# Editing a minibinder against Bacteroidota SecB

This site on SecB, a preprotein translocase subunit from Bacteroidota, poses a problem of mixed chemistry. Greasy side chains lie among charged and polar ones, across a β-sheet and its neighboring helices. A binder has to cover the hydrophobic patches while satisfying the polar groups it buries, including the backbone of an exposed strand edge.

All structures here were predicted, and every effect was judged from the modelled interface, with nothing measured.

Target sequence: MIAKKSDLILTKFSVINSHITFIPDLNDAEEIIPANYFDQYLVDLDFNVEYNDEHDMFRIVVSVRINDHNSKDENIPGYSIHVVGIAFFKFDEKTELNNEQKLQLLSTSGLSICITNLRAFIANHTTSFPWGPYSFYAIDVQDLLASKQNQTITE

Starting binder, 76 residues: MSKKLSKEQMERAKEKLKKFYPDATYEIDGNVIIMFLSEEQYSKNPLGGPSPELSEIIDDGYVNLKFVKRLKKKKR

Here is the predicted structure of the unmutated complex.
């Protein structure tokens, strides 16, 4: 089955800020971590949607924080992660989508593309770290969007 | 250290967004364009508003968008 090209075009994704550190477990010399150890890492995602009139482009600025608390004493052994990426989108000029469908694509496919790129970046950059590559869990995108709406003032 | 868009730049962006999505109403609030959507439109476009922490990172001519539900009810 040949997959159809989306009318939402990712023109560029870049990581613009990254911080990944390893926190050793000073109280335990155990060299083998449980297979499910990383399941306790909560994934804190946030994003902004932006527009540029000169290029007629949308941009999503996305951040992920994993085991990166305001109080560093709350960070647990393993990885502490803060990555910020940007994704540039445009719509195919031949699209038959209406404007509502375009915004729906941006919120669903656009956001999913951002999350996947962040996951890949983190997995690739943790490969040489002491506990090996880390890929964060799958994100319920509908719940993420609902949480974002709840932060928004409707007035 | 961020560079703010001019009022002229903000108005141009708003006018192009109106062509892109004419069914919304628009307001400029600082460096944010607010898109007021009907309840139906809002439920289909759940992007919300900008987080302040992410708004200060990049200042290169991109305007933050805020998607909000229109407060005013229409009666028939």
């Amino acid at each position: 089955m040949i997959a159809k090209k989306s009318d939402l075009i990712l023109t560029k994704f870049s990581v613009i800020n990254s911080h990944i550190t390893f926190i050793p477990d000073l109280n335990d010399a155990e060299e083998i971590i449980p297979a499910n150890y990383f399941d306790q890492y909560l994934v804190d995602l946030d994003f902004n949607v932006e527009y540029n009139d000169e290029h007629d482009m949308f941009r999503i600025v996305v951040s992920v924080r994993i085991n990166d608390h305001n109080s560093k004493d709350e960070n647990i052994p393993g990885y502490s992660i803060h990555v910020v990426g940007i994704a540039f989108f445009k719509f195919d000029e031949k699209t038959e989508l209406n404007n509502e469908q375009k915004l729906q694509l941006l919120s669903t496919s656009g956001l999913s593309i951002c999350i996947t790129n962040l996951r890949a970046f983190i997995a690739n950059h943790t490969t040489s770290f002491p506990w090996g590559p880390y890929s964060f869990y799958a994100i319920d995108v509908q719940d993420l969007l609902a949480s974002k709406q709840n932060q928004t003032i409707t007035e | 250290m961020s560079k703010k868009l001019s009022k002229e730049q903000m108005e141009r962006a708003k006018e192009k967004l109106k062509k892109f999505y004419p069914d919304a109403t628009y307001e400029i609030d600082g460096n944010v364009i607010i898109m007021f959507l009907s309840e139906e439109q809002y439920s289909k476009n759940p992007l919300g508003g900008p987080s302040p922490e992410l708004s200060e990172i990049i200042d290169d001519g991109y305007v933050n968008l805020k998607f909000v539900k229109r407060l005013k009810k229409k009666k028939r």

In the starting model, the binder's first helix lay against target Tyr51, Phe58 and Leu103. Its central loop ran past the target helix bearing Lys148, Gln149 and Thr152, and its third helix rested on the sheet. Binder Val63 and Leu65 paired, backbone to backbone, with target Tyr51 and Val49.

A script chose the edits, all in the binder. Each design was built on, and compared with, the best one so far, called the baseline.

## Gly48Asp and Asp60Glu

Binder Gly48, in the central loop, grazed target Lys148 and Thr152, while Asp60, in a later loop, formed a salt bridge with target Arg59. The edited design was less likely to bind, by the model, and was set aside.

Asp48 made only glancing contacts, and Glu60 traded the salt bridge for a backbone hydrogen bond to target Asn52. A carboxylate is costly to strip of water, so placing one at 48 without a firm partner may have hurt.

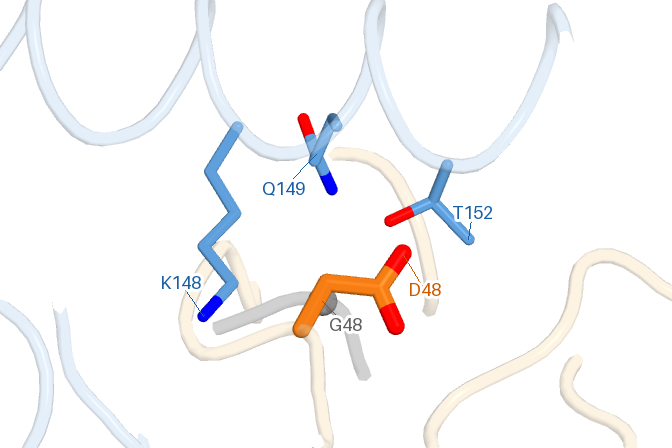
Gly48Asp beside target Lys148, Gln149 and Thr152, with the old residue in gray, the new in orange and the target's in blue. In every panel, a dashed line is a polar contact in that particular model; a bond that most other predictions lack is treated as absent in the text.

## Leu17Tyr and Glu40Asp

Leu17, on the binder's first helix, packed against target Tyr51 and Phe58. Glu40, on the second, only brushed target Glu100. Together the edits were predicted to be strongly deleterious.

Tyr17 kept target Tyr51 but lost Phe58, and Asp40 sat near the like charge of target Glu100. A rigid ring may fit this aromatic patch less well than leucine, and repulsion could have added to the cost.

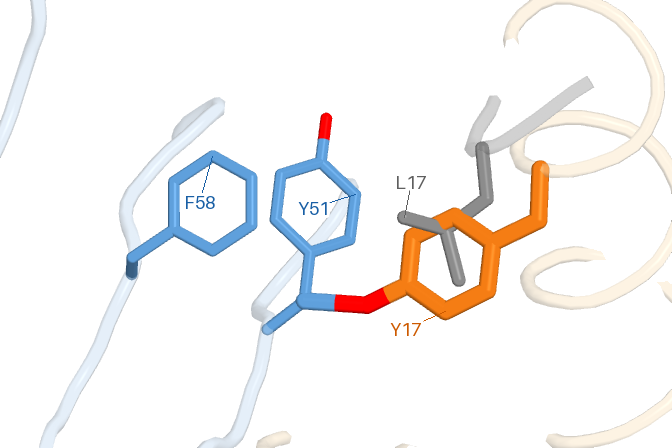
Leu17Tyr with target Tyr51 and Phe58.

## Gln9Glu and Gly61Pro

Binder Gln9, in the first helix, lightly touched target Asp53, and Gly61, in the loop before the pairing strand, hydrogen-bonded through its backbone to target Asn52. This design was expected to be a much weaker binder.

It could not be placed on the target with confidence, so its contacts were unknown. Proline restricts the backbone and lacks an amide hydrogen, while Glu9 could have repelled target Asp53. Either is a plausible cause.

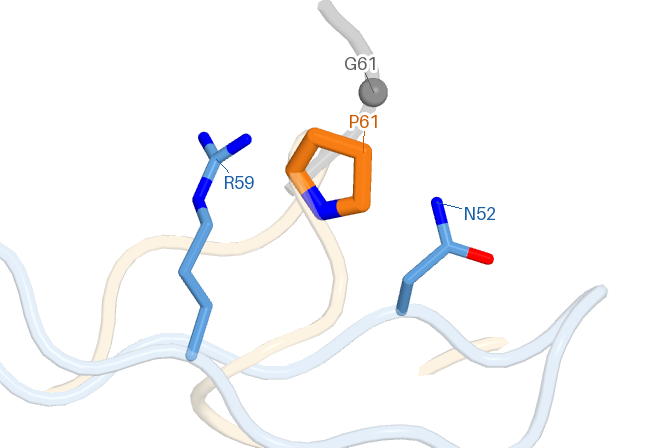
Gly61Pro laid onto the baseline's pose, near target Asn52 and Arg59.

## Pro50Gln and Ser51His

In the binder's central loop, Pro50 skimmed target Asn48 and Lys148. Ser51 hydrogen-bonded to target Asp46 and Lys148 and, through its backbone, to Asn48. Replacing both was computed to be highly unfavorable.

Gln50 gained a backbone hydrogen bond to target Asn48. His51 kept its own, but merely rested against target Asp46, without serine's side-chain bonds. A small hydroxyl, able to donate and accept, probably suited this spot between an acid and an amine. Losing proline may also have loosened the loop.

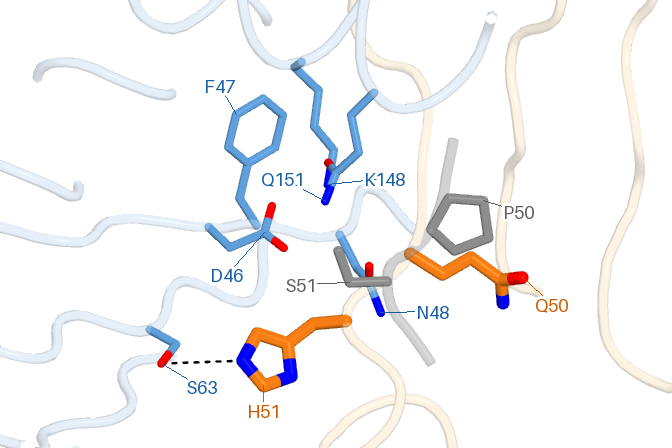
Pro50Gln and Ser51His among target Asp46, Phe47, Asn48 and Lys148.

## Tyr42Val and Ile58Leu

Tyr42, on the binder's second helix, packed against target Gln149 and made a backbone hydrogen bond to it. Ile58, just past the third helix, lay on target Ile16, Arg59 and Ile86. The pair was predicted to be beneficial, and this design became the baseline.

Leu58 kept the same partners, and Val42 retained the packing but not the hydrogen bond. Binder Gly48 now made a backbone bond to target Gln149, and binder Asn45 bonded to the backbone of target Gln104. The smaller valine may have let the loop settle, or leucine may have fitted the sheet better; the two edits were not tested separately.

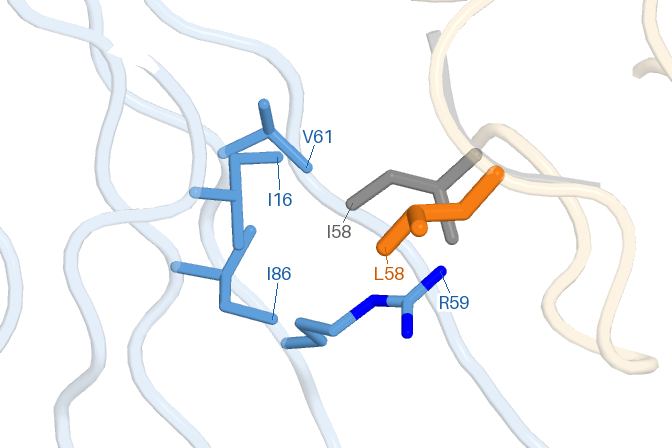
Ile58Leu with target Ile16, Arg59, Val61 and Ile86.

## Asp60Gln and Phe67Lys

Binder Asp60 still paired with target Arg59. Phe67, on the pairing strand, covered target Val49 and made a backbone hydrogen bond to target Gln149. By the model, the new design was far less likely to bind.

No reliable pose emerged. Putting a charged amine where a ring had covered valine was a likely cause, although the acid at 60 was removed at the same time.

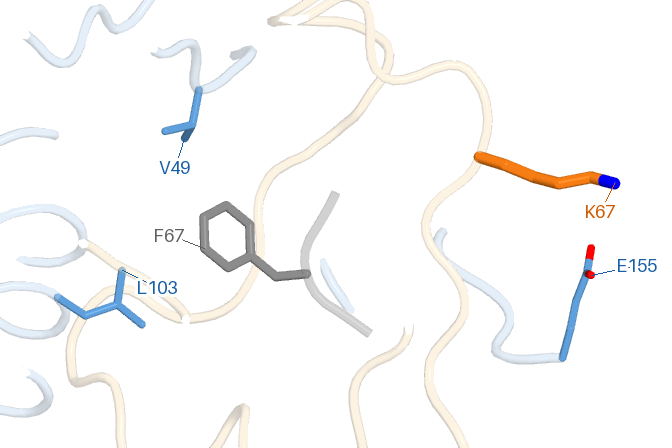
Phe67Lys laid onto the baseline's pose, with target Val49, Leu103 and Glu155.

## Leu54Glu and Phe67His

Leu54, on the binder's third helix, packed across target Asp46, Phe47, Asn48 and Val61, while binder Phe67 lay on target Val49. The result was expected to be a far weaker binder.

Glu54 touched target Val84 instead, and His67 only grazed target Thr152 and Ile153. Binder Gly48 and Gly49 lost their backbone bonds to the target helix. Making two hydrophobic residues polar apparently shifted the binder on the site.

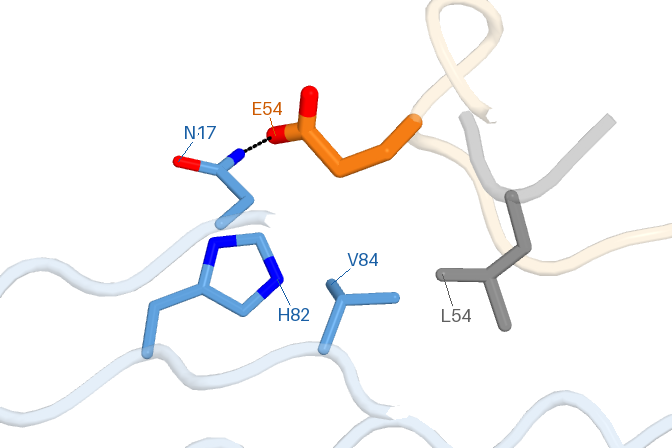
Leu54Glu near target Asn17, His82 and Val84, with the old binder laid onto the new pose.

## Gly49Tyr and Val63Leu

Binder Gly49 made backbone hydrogen bonds from the central loop to target Lys148 and Thr152, and Val63 paired with the backbone of target Tyr51. These edits were computed to be very unfavorable.

Leu63 preserved the pairing. Tyr49 packed on target Gln151, Thr152 and Ile153 but lost the bond to Thr152, and binder Lys66 also left that residue. The ring may have crowded the helix, and leucine favors a strand less than valine does.

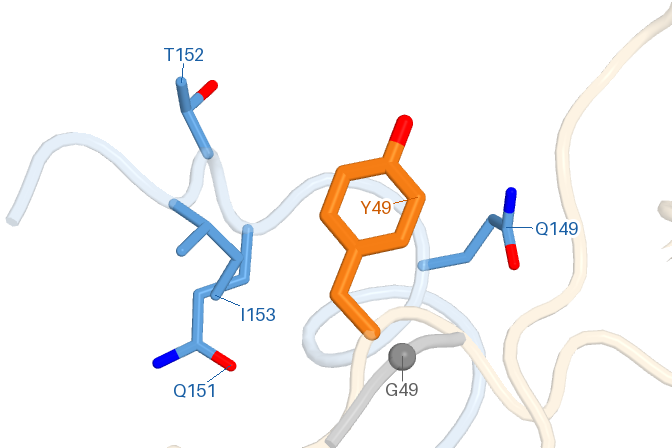
Gly49Tyr against target Gln149, Gln151, Thr152 and Ile153.

## Gly49Asn and Val68Ile

Here binder Gly49, bonded to target Lys148 and Thr152, was changed along with Val68, a strand residue resting on target Thr154. The model made this design much less likely to bind.

Asn49 kept both backbone bonds and added packing on target Thr152, whereas Ile68 found no steady partner and binder Lys66 again lost target Thr152. These changes hardly explained so large a drop. Since both Gly49 replacements fared badly, the loop may need glycine's small size or backbone freedom.

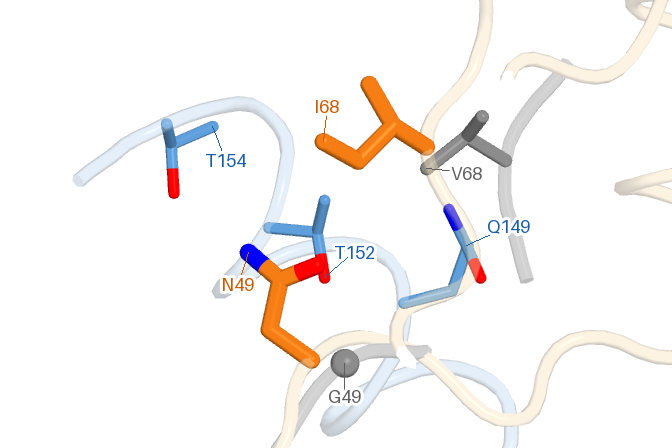
Gly49Asn and Val68Ile with target Gln149, Thr152 and Thr154.

## Lys16Thr and Gly48Glu

Lys16, on the binder's first helix, packed on target Tyr51 and Asp53 and hydrogen-bonded to the latter's backbone. Binder Gly48 made its backbone bond to target Gln149. The combination was predicted to be severely deleterious.

The shorter Thr16 kept the packing but lost the hydrogen bond. Glu48 lay against target Lys148 and Gln149 without glycine's bond, and binder Gly49 lost its bond to target Thr152. As with Asp48, an acid seemed ill suited to this closely fitted loop, though Thr16 may have shared the blame.

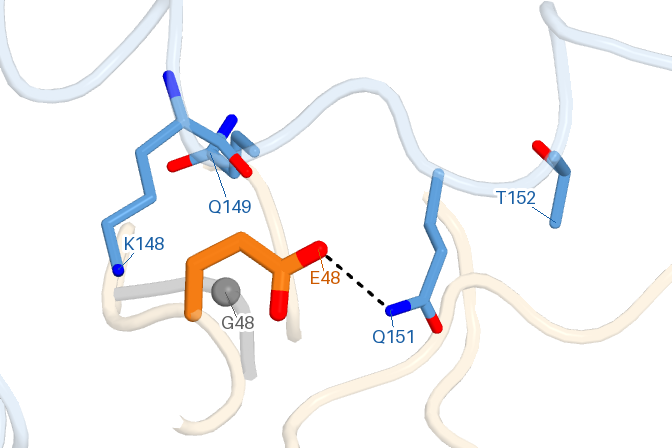
Gly48Glu beside target Lys148, Gln149, Gln151 and Thr152.

## Asp60Ala and Lys69Arg

Binder Asp60 held its salt bridge to target Arg59, and Lys69, on the pairing strand, just reached target Thr154. The edits were predicted to be about neutral, and the baseline was kept.

Ala60 only brushed target Asn52, and Arg69 only brushed target Gln149. Unless arginine concealed a loss, the salt bridge was worth little, as is common when water competes for both charges. This cast suspicion on the edits that had accompanied Asp60Glu and Asp60Gln.

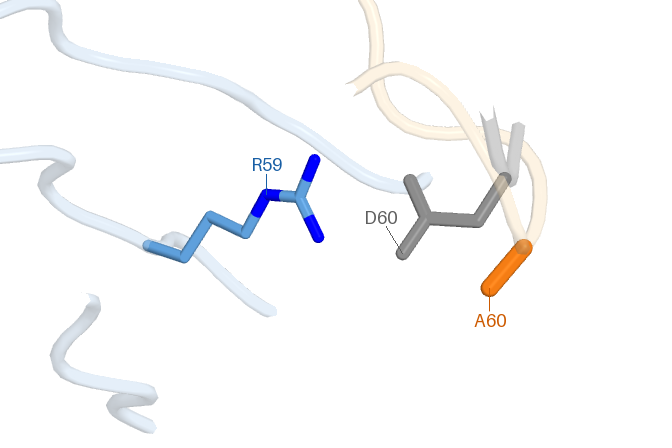
Asp60Ala next to target Arg59.

## Glu53Asp and Tyr62Trp

Glu53, on the binder's third helix, formed a salt bridge with target Arg65. Binder Tyr62, just before the pairing strand, packed among target Glu50, Tyr51, Asn52, Arg59 and Phe88. The edited design was expected to be a stronger binder, and both edits were carried into the new baseline.

Trp62 kept all of tyrosine's partners and reached target Met57 and Phe58 as well. Binder Asp53 had no steady contact, and binder Gly61 lost its bond to target Asn52. The broader indole ring, covering more of the sheet, was the likelier source of the gain, although it was not tested alone.

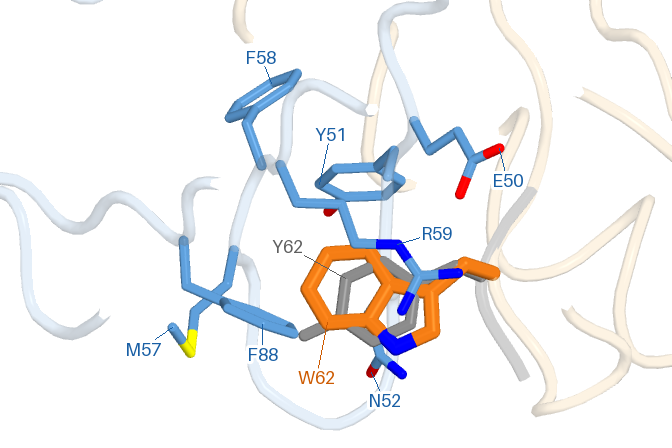
Tyr62Trp among target Glu50, Tyr51, Asn52, Met57, Phe58, Arg59 and Phe88.

## Pro50Ile and Asn64Phe

Both binder positions made only light contact: Pro50 with target Asn48 and Lys148, and Asn64, on the strand, with target Asn48, Val49 and Glu50. Changing them was computed to be unfavorable.

Ile50 stayed as peripheral as proline, and Phe64 packed on target Glu50. Binder Asn45 lost a bond to the backbone of target Leu103. Hydrophobic bulk probably gained little among polar neighbors, while the loop gave up proline's rigidity.

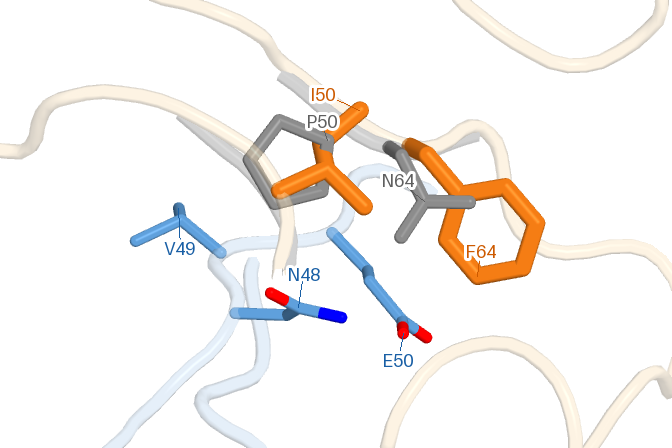
Pro50Ile and Asn64Phe with target Asn48, Val49 and Glu50.

## Lys19Pro and Phe20Ile

Near the end of the binder's first helix, Lys19 formed a salt bridge with target Asp56 and a backbone bond to target Asn99. Binder Phe20 packed on target Phe58, Asn99 and Leu103. This design was expected to bind more weakly than the baseline.

Pro19 retained only the backbone bond, and Ile20 no longer reached target Phe58. Lost charge pairing, lost aromatic packing and proline's strain on a helix could each have contributed.

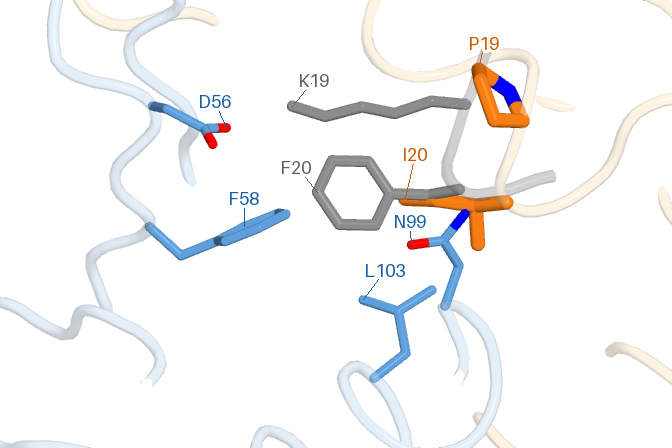
Lys19Pro and Phe20Ile with target Asp56, Phe58, Asn99 and Leu103.

## Pro46Phe and Val63Tyr

Pro46, in the binder's central loop, rested on target Leu145 and Gln149, and binder Val63 paired with target Tyr51. Introducing the two aromatics was predicted to be strongly deleterious.

Both made new contacts. Phe46 reached target Val49, Leu106 and Ser107, while Tyr63 kept the pairing and hydrogen-bonded to target Asp53. Elsewhere, binder Val42 left target Gln149 and binder Lys19 lost its salt bridge. The rings may have won their contacts by displacing neighbors that already fitted well.

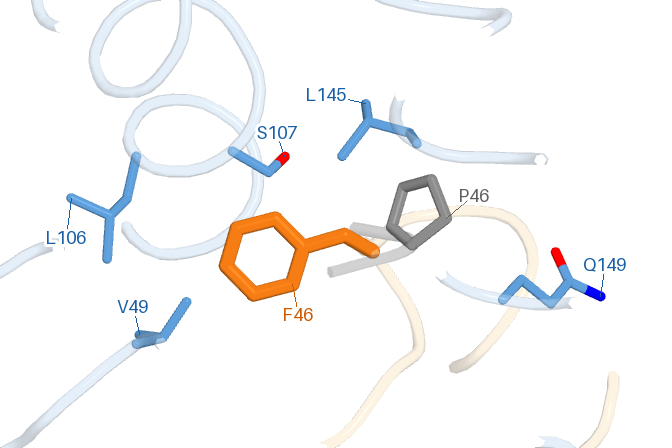
Pro46Phe among target Val49, Leu106, Ser107, Leu145 and Gln149.

## Lys19Ser and Pro50Asp

Binder Lys19 linked target Asp56 and Asn99, while binder Pro50 lay lightly on target Asn48 and Lys148. With both replaced, binding was far less likely, by the model.

Ser19 gave up the salt bridge for a side-chain bond to target Asn99, and Asp50 bonded to target Asn48. Binder Asn45, however, lost its bonds to target Leu103 and Ser107. All three Pro50 replacements had come in poorer designs, suggesting that this proline shaped the loop despite touching little.

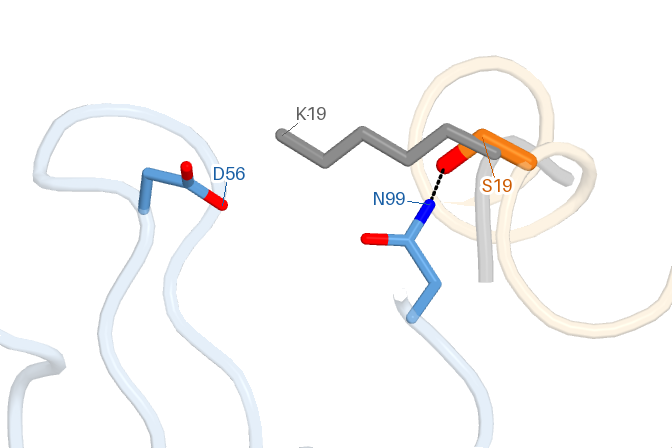
Lys19Ser with target Asp56 and Asn99.

## Asn45Leu and Phe67Leu

Asn45, in the binder's central loop, hydrogen-bonded to target Ser107 and the Leu103 backbone, and packed on Gln104. Binder Phe67 covered target Val49. The two leucines were computed to be highly unfavorable.

Leu45 packed on target Leu103 and Gln104, but its side chain could not hydrogen-bond. Leu67 kept the backbone bond to target Gln149 and lost Val49. The design probably suffered from unsatisfied polar groups, the missing ring, or both.

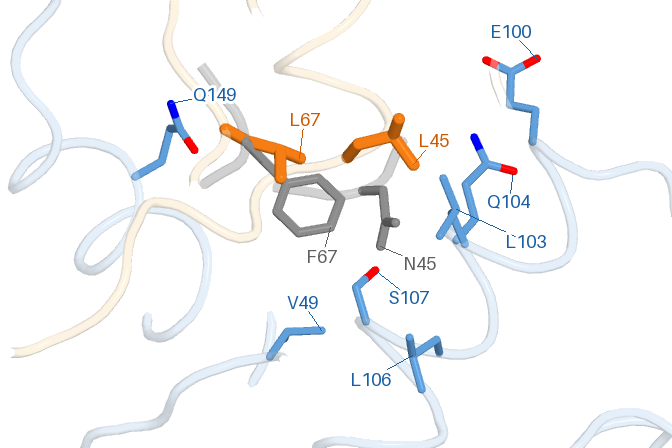
Asn45Leu and Phe67Leu with target Val49, Leu103, Gln104, Ser107 and Gln149.

## The resulting design

The best design overall carried Tyr42Val, Ile58Leu, Glu53Asp and Tyr62Trp. It was expected to be a stronger binder than the start, and its interface was predicted with confidence.

Its sequence: MSKKLSKEQMERAKEKLKKFYPDATYEIDGNVIIMFLSEEQVSKNPLGGPSPDLSEILDDGWVNLKFVKRLKKKKR

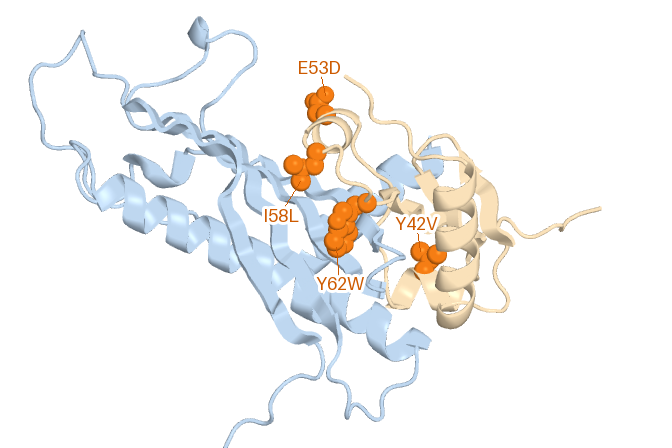
The whole final complex, with the target in pale blue, the binder in pale orange and side chains that differ from the start as orange spheres.

## What this target wants from a binder

Because edits came in pairs, the preferences of single positions remain inferences. The predictions favored a binder strand paired with target Val49 and Tyr51 through positions 65 and 63, with compact valine at 63. Around it they favored well-fitted hydrophobic groups: Leu17 and Phe20 on target Phe58, Leu54 and Leu58 on the sheet, Phe67 on target Val49, and a broad aromatic, Trp62, beside target Arg59 and Phe88.

In the binder's central loop, the predictions favored Gly48 and Gly49 for close backbone contact with the target helix, Pro46 and Pro50 for shape, and Asn45 and Ser51 for hydrogen bonds, with valine nearby at 42. Lysines at 16 and 19 were worth keeping near target Asp53 and Asp56, whereas the salt bridges from binder positions 53 and 60 appeared dispensable.

The predictions disfavored polar or charged groups at binder positions 54 and 67, side chains on the central loop's glycines, and extra bulk that gained contacts by disturbing existing ones.